Researcher: The target is the ribosomal silencing factor RsfS from Bacteroidota: MTKKEIAVNPNPQSGGNLEDVIIQSLIEKNGIKICKIDLKKINHVFFDSFIICSGSSKTHVDTLSDFVQRNVRKVTHIHPSYVEGKSNGEWILIDYFNIIVHIFQEETRAFYEIEKLWSDAPIQEF

The starting design is an antibody Fv: VH: QVQLVQSGAEVKKPGASVKVSCKAFGYTFIYEYSHWVRQAPGQGLEWVGWILMFIPRTNYAQKFQGRVTMTRDTSISTAYMELSRLRSDDTAVYYCARSPLSSTETAIWGQGTMVTVSS VL: DIQMTQSPSSVSASVGDRVTIACRASESISNDLNWYQQRPGKAPQLLIYAASNLASGVPSRFSGSGSGTDFTLTINSLQPEDFATYYCQQDYSVPYTFGGGTKLEIK

A model of the two together, with the target as the first chain:
Amino acid sequence: MTKKEIAVNPNPQSGGNLEDVIIQSLIEKNGIKICKIDLKKINHVFFDSFIICSGSSKTHVDTLSDFVQRNVRKVTHIHPSYVEGKSNGEWILIDYFNIIVHIFQEETRAFYEIEKLWSDAPIQEF
Amino acid sequence: QVQLVQSGAEVKKPGASVKVSCKAFGYTFIYEYSHWVRQAPGQGLEWVGWILMFIPRTNYAQKFQGRVTMTRDTSISTAYMELSRLRSDDTAVYYCARSPLSSTETAIWGQGTMVTVSS
Amino acid sequence: DIQMTQSPSSVSASVGDRVTIACRASESISNDLNWYQQRPGKAPQLLIYAASNLASGVPSRFSGSGSGTDFTLTINSLQPEDFATYYCQQDYSVPYTFGGGTKLEIK
Repeated sequence: MTKKEIAVNPNPQSGGNLEDVIIQSLIEKNGIKICKIDLKKINHVFFDSFIICSGSSKTHVDTLSDFVQRNVRKVTHIHPSYVEGKSNGEWILIDYFNIIVHIFQEETRAFYEIEKLWSDAPIQEF
Repeated sequence: QVQLVQSGAEVKKPGASVKVSCKAFGYTFIYEYSHWVRQAPGQGLEWVGWILMFIPRTNYAQKFQGRVTMTRDTSISTAYMELSRLRSDDTAVYYCARSPLSSTETAIWGQGTMVTVSS
Repeated sequence: DIQMTQSPSSVSASVGDRVTIACRASESISNDLNWYQQRPGKAPQLLIYAASNLASGVPSRFSGSGSGTDFTLTINSLQPEDFATYYCQQDYSVPYTFGGGTKLEIK
């Protein structure tokens, strides 16, 4: 089984709608530096995209995460496979199967320079 | 510099389980795979599986499916491999190794953990 | 599963010799082939990735070539530290299988 075969969206029709709902939710709650990294054509990667956003505080990060999950549930009826709120609330990860949402405090995002890891992938900013 | 340090040698009886740990030092990055590879005495390398460090997705070689469980604790940069229902042919050195999320070649390896299964 | 066949299983050589080690995949793996060196009692170390790229810190006397099913590791001008066991590995599809190894011994 190739890496491409492993990273299958269980609901492909809602995948595009799912990305839009996530991004609009982040915009609505004033997410900072929202971007989407398209991973579909990157070899050895098991995801279609990363959606990355910063929050200005731990509370803002929590708000962004909660609102994304609420709106996705209401609009698409999709629940995340996994959610992690590790590292003192500096970073929340929401696993929507082929789409991974990353919400960082700004300081933590700057430290990891996550965009540089994906310089070969298309990046769309919002 | 980055270093992977594994737990110490284990001696087990058939039917038991073993849990090996692999802790990263000099290192806070989690966008990677943690691989497990074993080597029976005098034999070659055998891939057991991987776990993603940032979310608990796993992939196990079919021969270990149902007996192996991989977990991780990102707060202490540690990956774990548990192998159950041990038998004598599970005697091996178990290595952990890390590869970047964008690739699967393993440049950073732990020192290995000898697991001996004998009655 | 993709089977990886290494040849020879062992080779005796002298310091300064040129050695080639072959690795064959049971189906095409594009260029998704890695080479590892393992010294006795030590963990494997990555030498070559993606068939032909030297890993960081690896001397230029090591080179890799091939694509598809047939791959070669070449060591030019052997040094004393090169006497070890060499493994190929495909990382095209899980499980990421290894070849059986080639032991390089001092003559």

How does it sit on the target?

Modeller: Mostly through VH. CDR-H2 covers target F46, F47 and the neighboring strands, CDR-H1 lies against target W91, H102 and Y112, and CDR-H3 reaches target F50 and W118. VL meets target M1 through CDR-L3. Numbering is sequential along each chain, and binder residues carry a VH or VL label. All structures and binding effects here are computed, not measured.

Researcher: What does the replacement VH R57S do?

Modeller: It is predicted to weaken binding. The CDR-H2 arginine forms a salt bridge with target D95, hydrogen-bonds to the backbone of target F97, and rests against target F47 and F97. Serine has neither the charge nor the reach, which probably explains the loss, though the variant cannot be placed reliably.

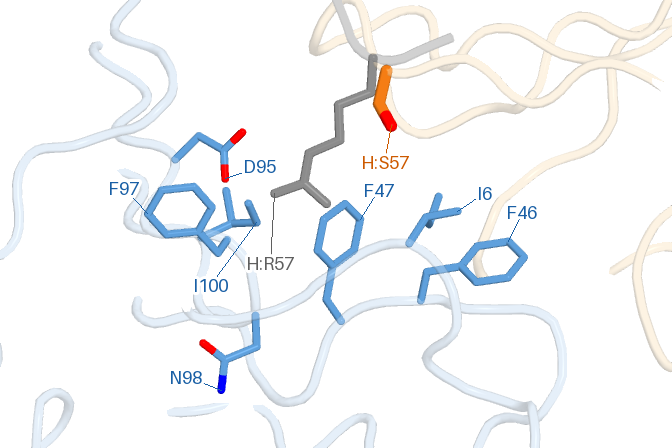
VH R57S is shown with the old side chain gray, the new one orange, and target residues including F47, D95 and F97 blue. Here and below, any dashes link polar atoms that lie close in one sampled model; only those that persist from model to model count as bonds in the text.

Researcher: And VH L101Y?

Modeller: That is computed to be unfavorable. This CDR-H3 leucine lies against target F50 and W118. The tyrosine variant's pose is uncertain, so I can only infer that a larger ring with a polar tip fits this nonpolar patch less well.

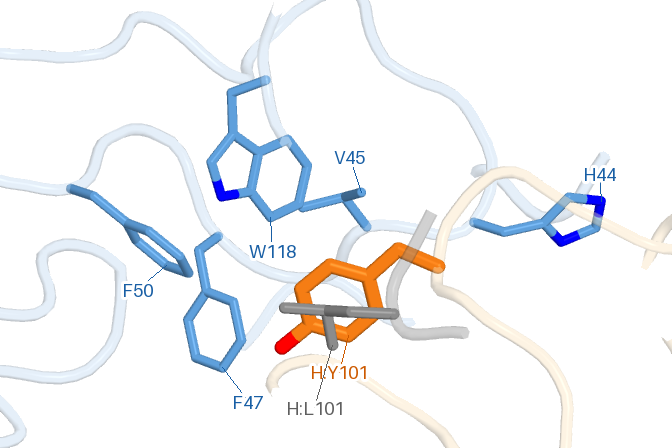
VH L101Y appears with target F47, F50 and W118.

Researcher: How about VH N59R?

Modeller: It is inferior by the score. The CDR-H2 asparagine only grazes target M1 and I6, and no dependable pose emerges with arginine. The contacts do not explain this result.

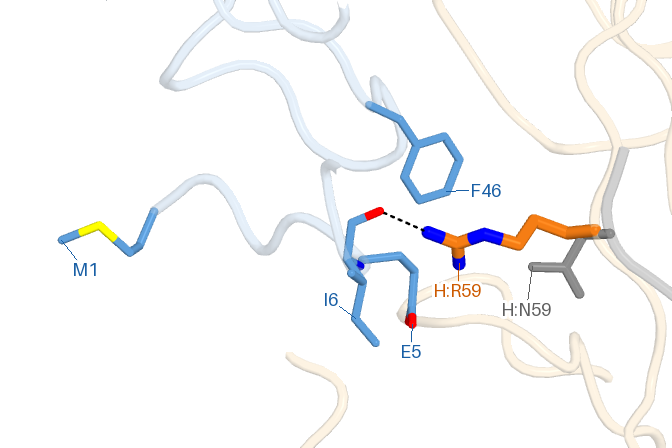
VH N59R is drawn with target M1, E5 and I6.

Researcher: What happens with VH W50Y+F54W?

Modeller: The pair is predicted to bind worse. In CDR-H2, VH W50 leans on target F46, while VH F54 nestles among target F47, F50, L93 and H102. Shrinking the first ring may lose contact, and enlarging the second may cause crowding. The new arrangement is unresolved, and neither replacement can be blamed alone.

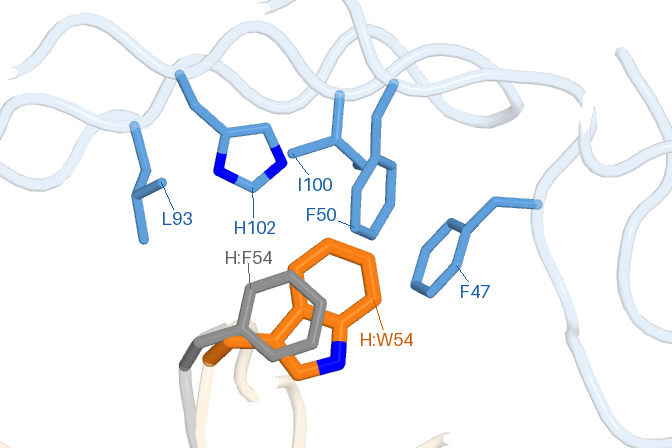
VH F54W, with the variant laid onto the earlier design's pose, is shown among target F47, F50, L93 and H102.

Researcher: And VH F54R+S102Y?

Modeller: This combination is computed to be unfavorable. Arginine would bring a charge into the largely nonpolar surroundings of VH F54, and tyrosine would add bulk where VH S102, in CDR-H3, meets target W118. Either could be costly, but there is no trustworthy pose, and the trial does not separate them.

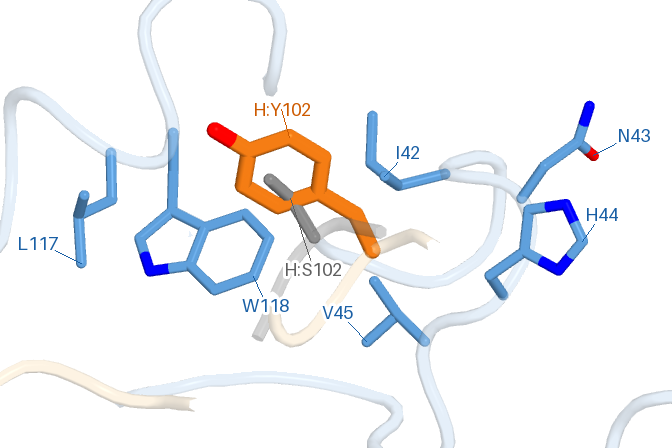
VH S102Y is shown with target H44, L117 and W118.

Researcher: What does VL V94F give?

Modeller: A design predicted to bind worse. The CDR-L3 valine touches target M1, and their backbones share a hydrogen bond. A rigid aromatic ring may be hard to accommodate there, although its placement remains unclear.

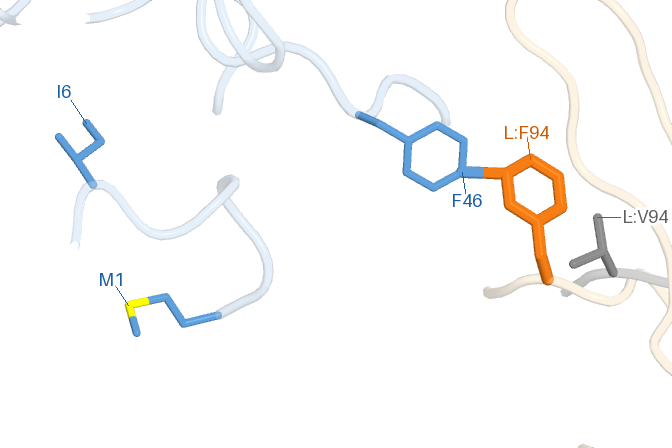
VL V94F appears beside target M1, I6 and F46.

Researcher: How does VH Y33M fare?

Modeller: About the same by the score, so it is not kept. The CDR-H1 tyrosine lies against target F46 and hydrogen-bonds to the backbone of target H44. Methionine keeps only the packing. Elsewhere, VH I30 gains contact with target Y112 and I114, and VH Y31 with target W118, while VH T74 loses its hydrogen bond to target E84. The gains and losses may cancel.

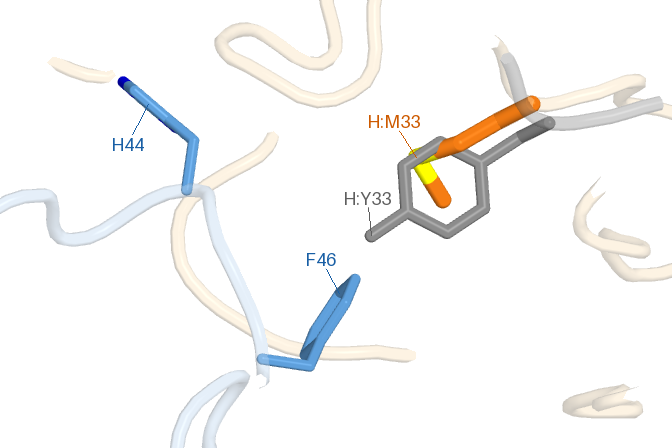
VH Y33M is drawn with target H44 and F46.

Researcher: What about VH I55W?

Modeller: The prediction is weaker binding, so the starting sequence remains the working design. This CDR-H2 isoleucine fits against target F47, Y82 and D95. Tryptophan is plausibly too large for that space, though the variant has no reliable pose to confirm it.

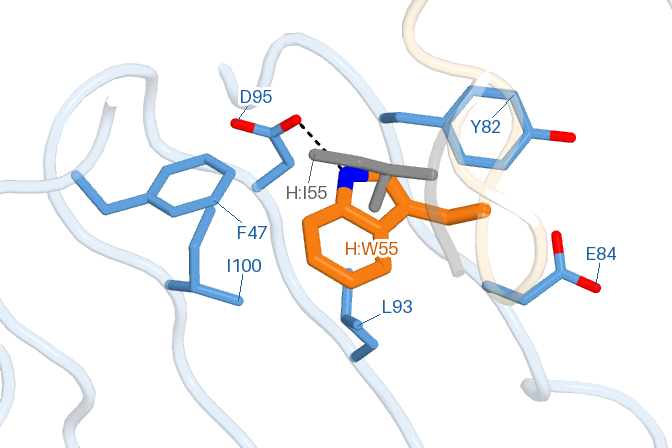
VH I55W is shown with target F47, Y82 and D95.

Researcher: And VH T28D?

Modeller: It is predicted to strengthen binding and enters the working design. Threonine and aspartate alike only brush target F111 and Y112 from CDR-H1. The new contacts lie elsewhere: VH I30 and Y31 meet target Y112, and VH W50 meets target I6. The aspartate may help the loop settle differently, but its own contacts do not explain the gain.

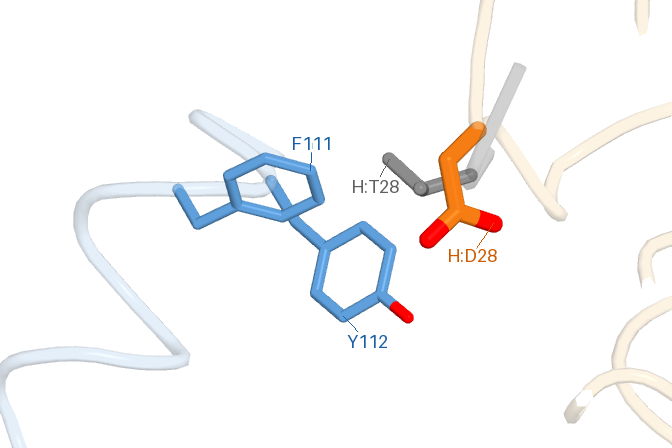
VH T28D appears with target F111 and Y112.

Researcher: What does VL V94M do on that background?

Modeller: Predicted binding is essentially unchanged, and valine stays. Methionine preserves the backbone hydrogen bond and packing with target M1 and extends to target I6 and F46. VL S93 also gains a hydrogen bond to the backbone of target M1, while VH W50 loses target I6. Touching more of the target is evidently not always enough.

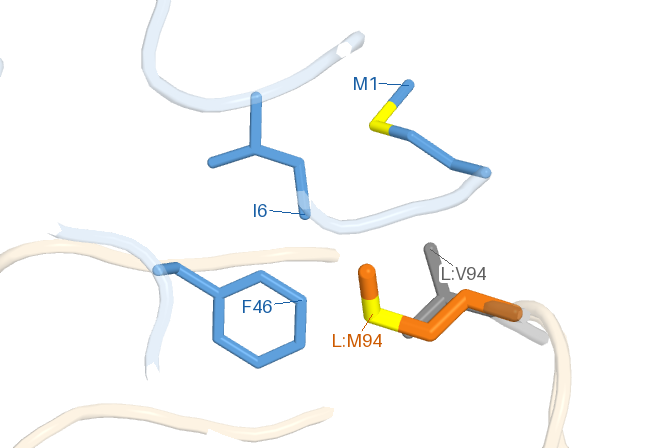
VL V94M is drawn with target M1, I6 and F46.

Researcher: How about VL D32Y+V94L?

Modeller: It is predicted to bind far better, and both replacements are carried forward. In CDR-L1, VL D32 hydrogen-bonds to target N43 and H44 and rests on the latter, whereas tyrosine simply lies against target N43. VL L94 keeps the backbone bond to target M1 but moves its packing to target I6 and F46, as VH W50 loses target I6.

New hydrogen bonds also run from the backbones of VH L101 and S103 to target H44, and from that of VL Y92 to target N43. This target loop may therefore be better seated between the chains, and leucine may fill space without an aromatic ring's bulk. Neither replacement can take the credit alone.

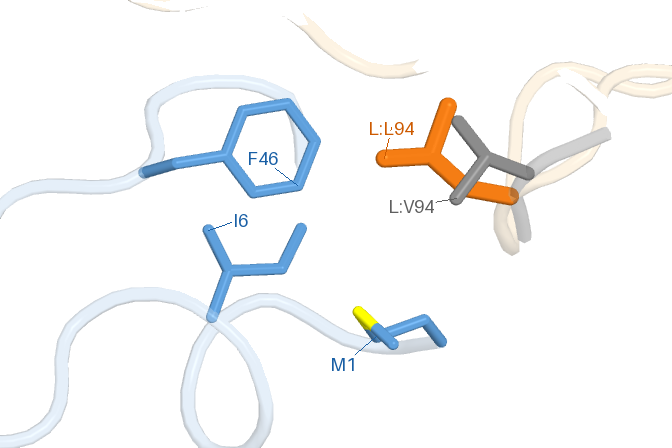
VL V94L is shown beside target M1, I6 and F46.

Researcher: What happens with VH Y33S?

Modeller: It is computed to be strongly unfavorable. Serine makes no lasting target contact, giving up both the packing on target F46 and the bond to the backbone of target H44. VH F29 and Y31 also lose target Y112, and VH I55 loses target D95. VH Y31 picks up target F50 and W118, but VH R72 comes near the like charge of target K86. Since methionine is tolerated in the earlier trial, nonpolar reach to target F46 seems to matter more than the hydrogen bond.

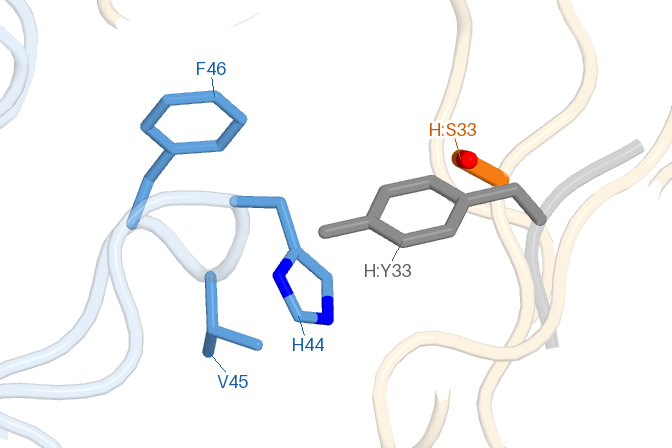
VH Y33S appears with target H44, V45 and F46.

Researcher: And VH I30Y?

Modeller: By the score, it is inferior to the working design. The CDR-H1 isoleucine touches target W91 and Y112, while tyrosine keeps only the tryptophan. VH F29 and Y31 lose target Y112 too, although VH Y31 gains target F50. The larger ring may ease the loop away from the target helix.

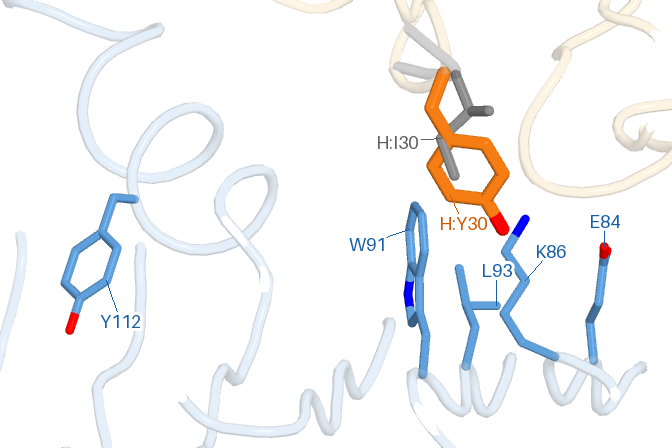
VH I30Y is drawn with target E84, W91 and Y112.

Researcher: What does VH F29Y do?

Modeller: This replacement is computed to be favorable and joins the working design. The CDR-H1 phenylalanine lies against target Y112 and L117. Tyrosine stays on target Y112 and adds a hydrogen bond to its backbone. That bond plausibly outweighs losing both the contact with target L117 and the bond from the VH L101 backbone to target H44.

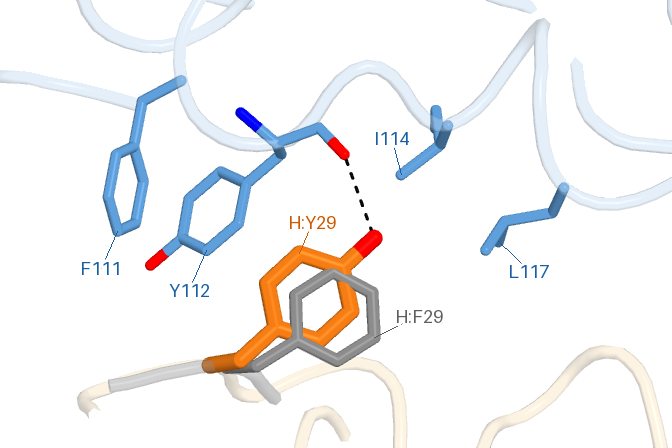
VH F29Y is shown with target F111, Y112 and L117.

Researcher: How does VH Y29M+P56I fare?

Modeller: It is predicted to bind far worse and is not kept. VH M29 holds no stable target contact, so the ring packing and hydrogen bond at target Y112 disappear. In CDR-H2, VH I56 touches target Y82 just as proline does. VH I30 loses target Y112, and VH L101 loses target F50 while regaining its backbone bond to target H44. The contacts point toward the missing tyrosine, but removing proline could also alter its loop, and the trial isolates neither.

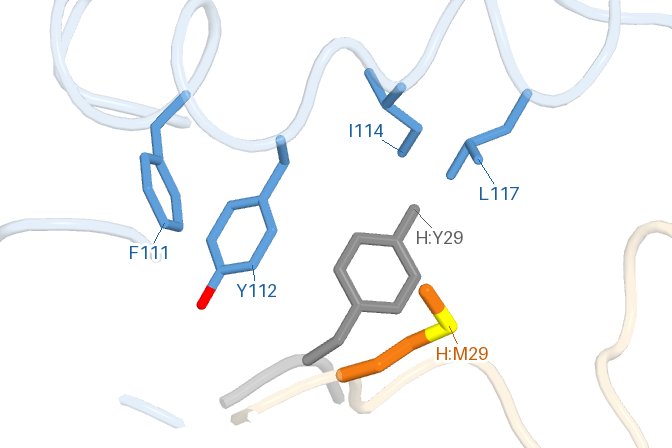
VH Y29M appears with target Y112, I114 and L117.

Researcher: Which design comes out best overall?

Modeller: The one with VH T28D+F29Y and VL D32Y+V94L. It is predicted to bind far better than the start, and its interface is modelled with confidence. Its sequence is: VH: QVQLVQSGAEVKKPGASVKVSCKAFGYDYIYEYSHWVRQAPGQGLEWVGWILMFIPRTNYAQKFQGRVTMTRDTSISTAYMELSRLRSDDTAVYYCARSPLSSTETAIWGQGTMVTVSS VL: DIQMTQSPSSVSASVGDRVTIACRASESISNYLNWYQQRPGKAPQLLIYAASNLASGVPSRFSGSGSGTDFTLTINSLQPEDFATYYCQQDYSLPYTFGGGTKLEIK

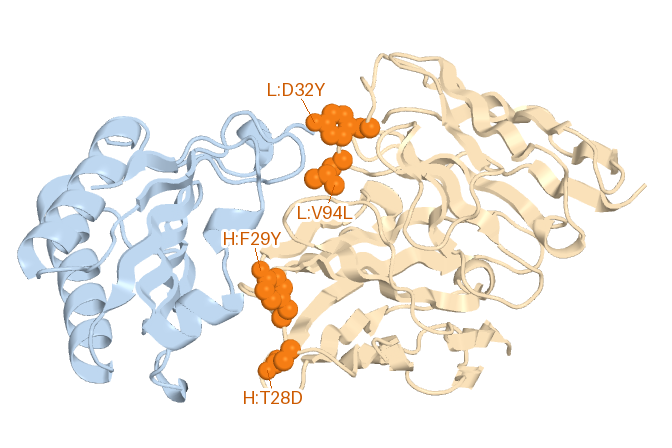
The whole final complex is shown with the target pale blue, the binder pale orange, and side chains that differ from the start as orange spheres.

Researcher: So what does this target want from a binder?

Modeller: The predictions favor closely sized nonpolar side chains over target F46, F47, F50 and W118, supplied by aromatic VH W50 and F54 and aliphatic VH L52, I55 and L101. Beside these, they favor the long, positive VH R57 paired with target D95. VH position 33 appears to need enough reach to meet target F46, which tyrosine and methionine both have.

Around target Y112, they favor a hydrogen-bonding ring in VH Y29, flanked by VH D28 and the branched VH I30. They also favor VL Y32 and L94 as a pair, against target N43, I6 and F46, with binder backbone hydrogen bonds holding target N43 and H44.

They disfavor serine at VH 33 or 57, arginine at VH 59, and aromatic rings in place of the aliphatic side chains at VH 30, 55 and 101 or VL 94. Changing VH F54 or removing the ring at VH 29 also looks risky, though that evidence comes only from paired replacements.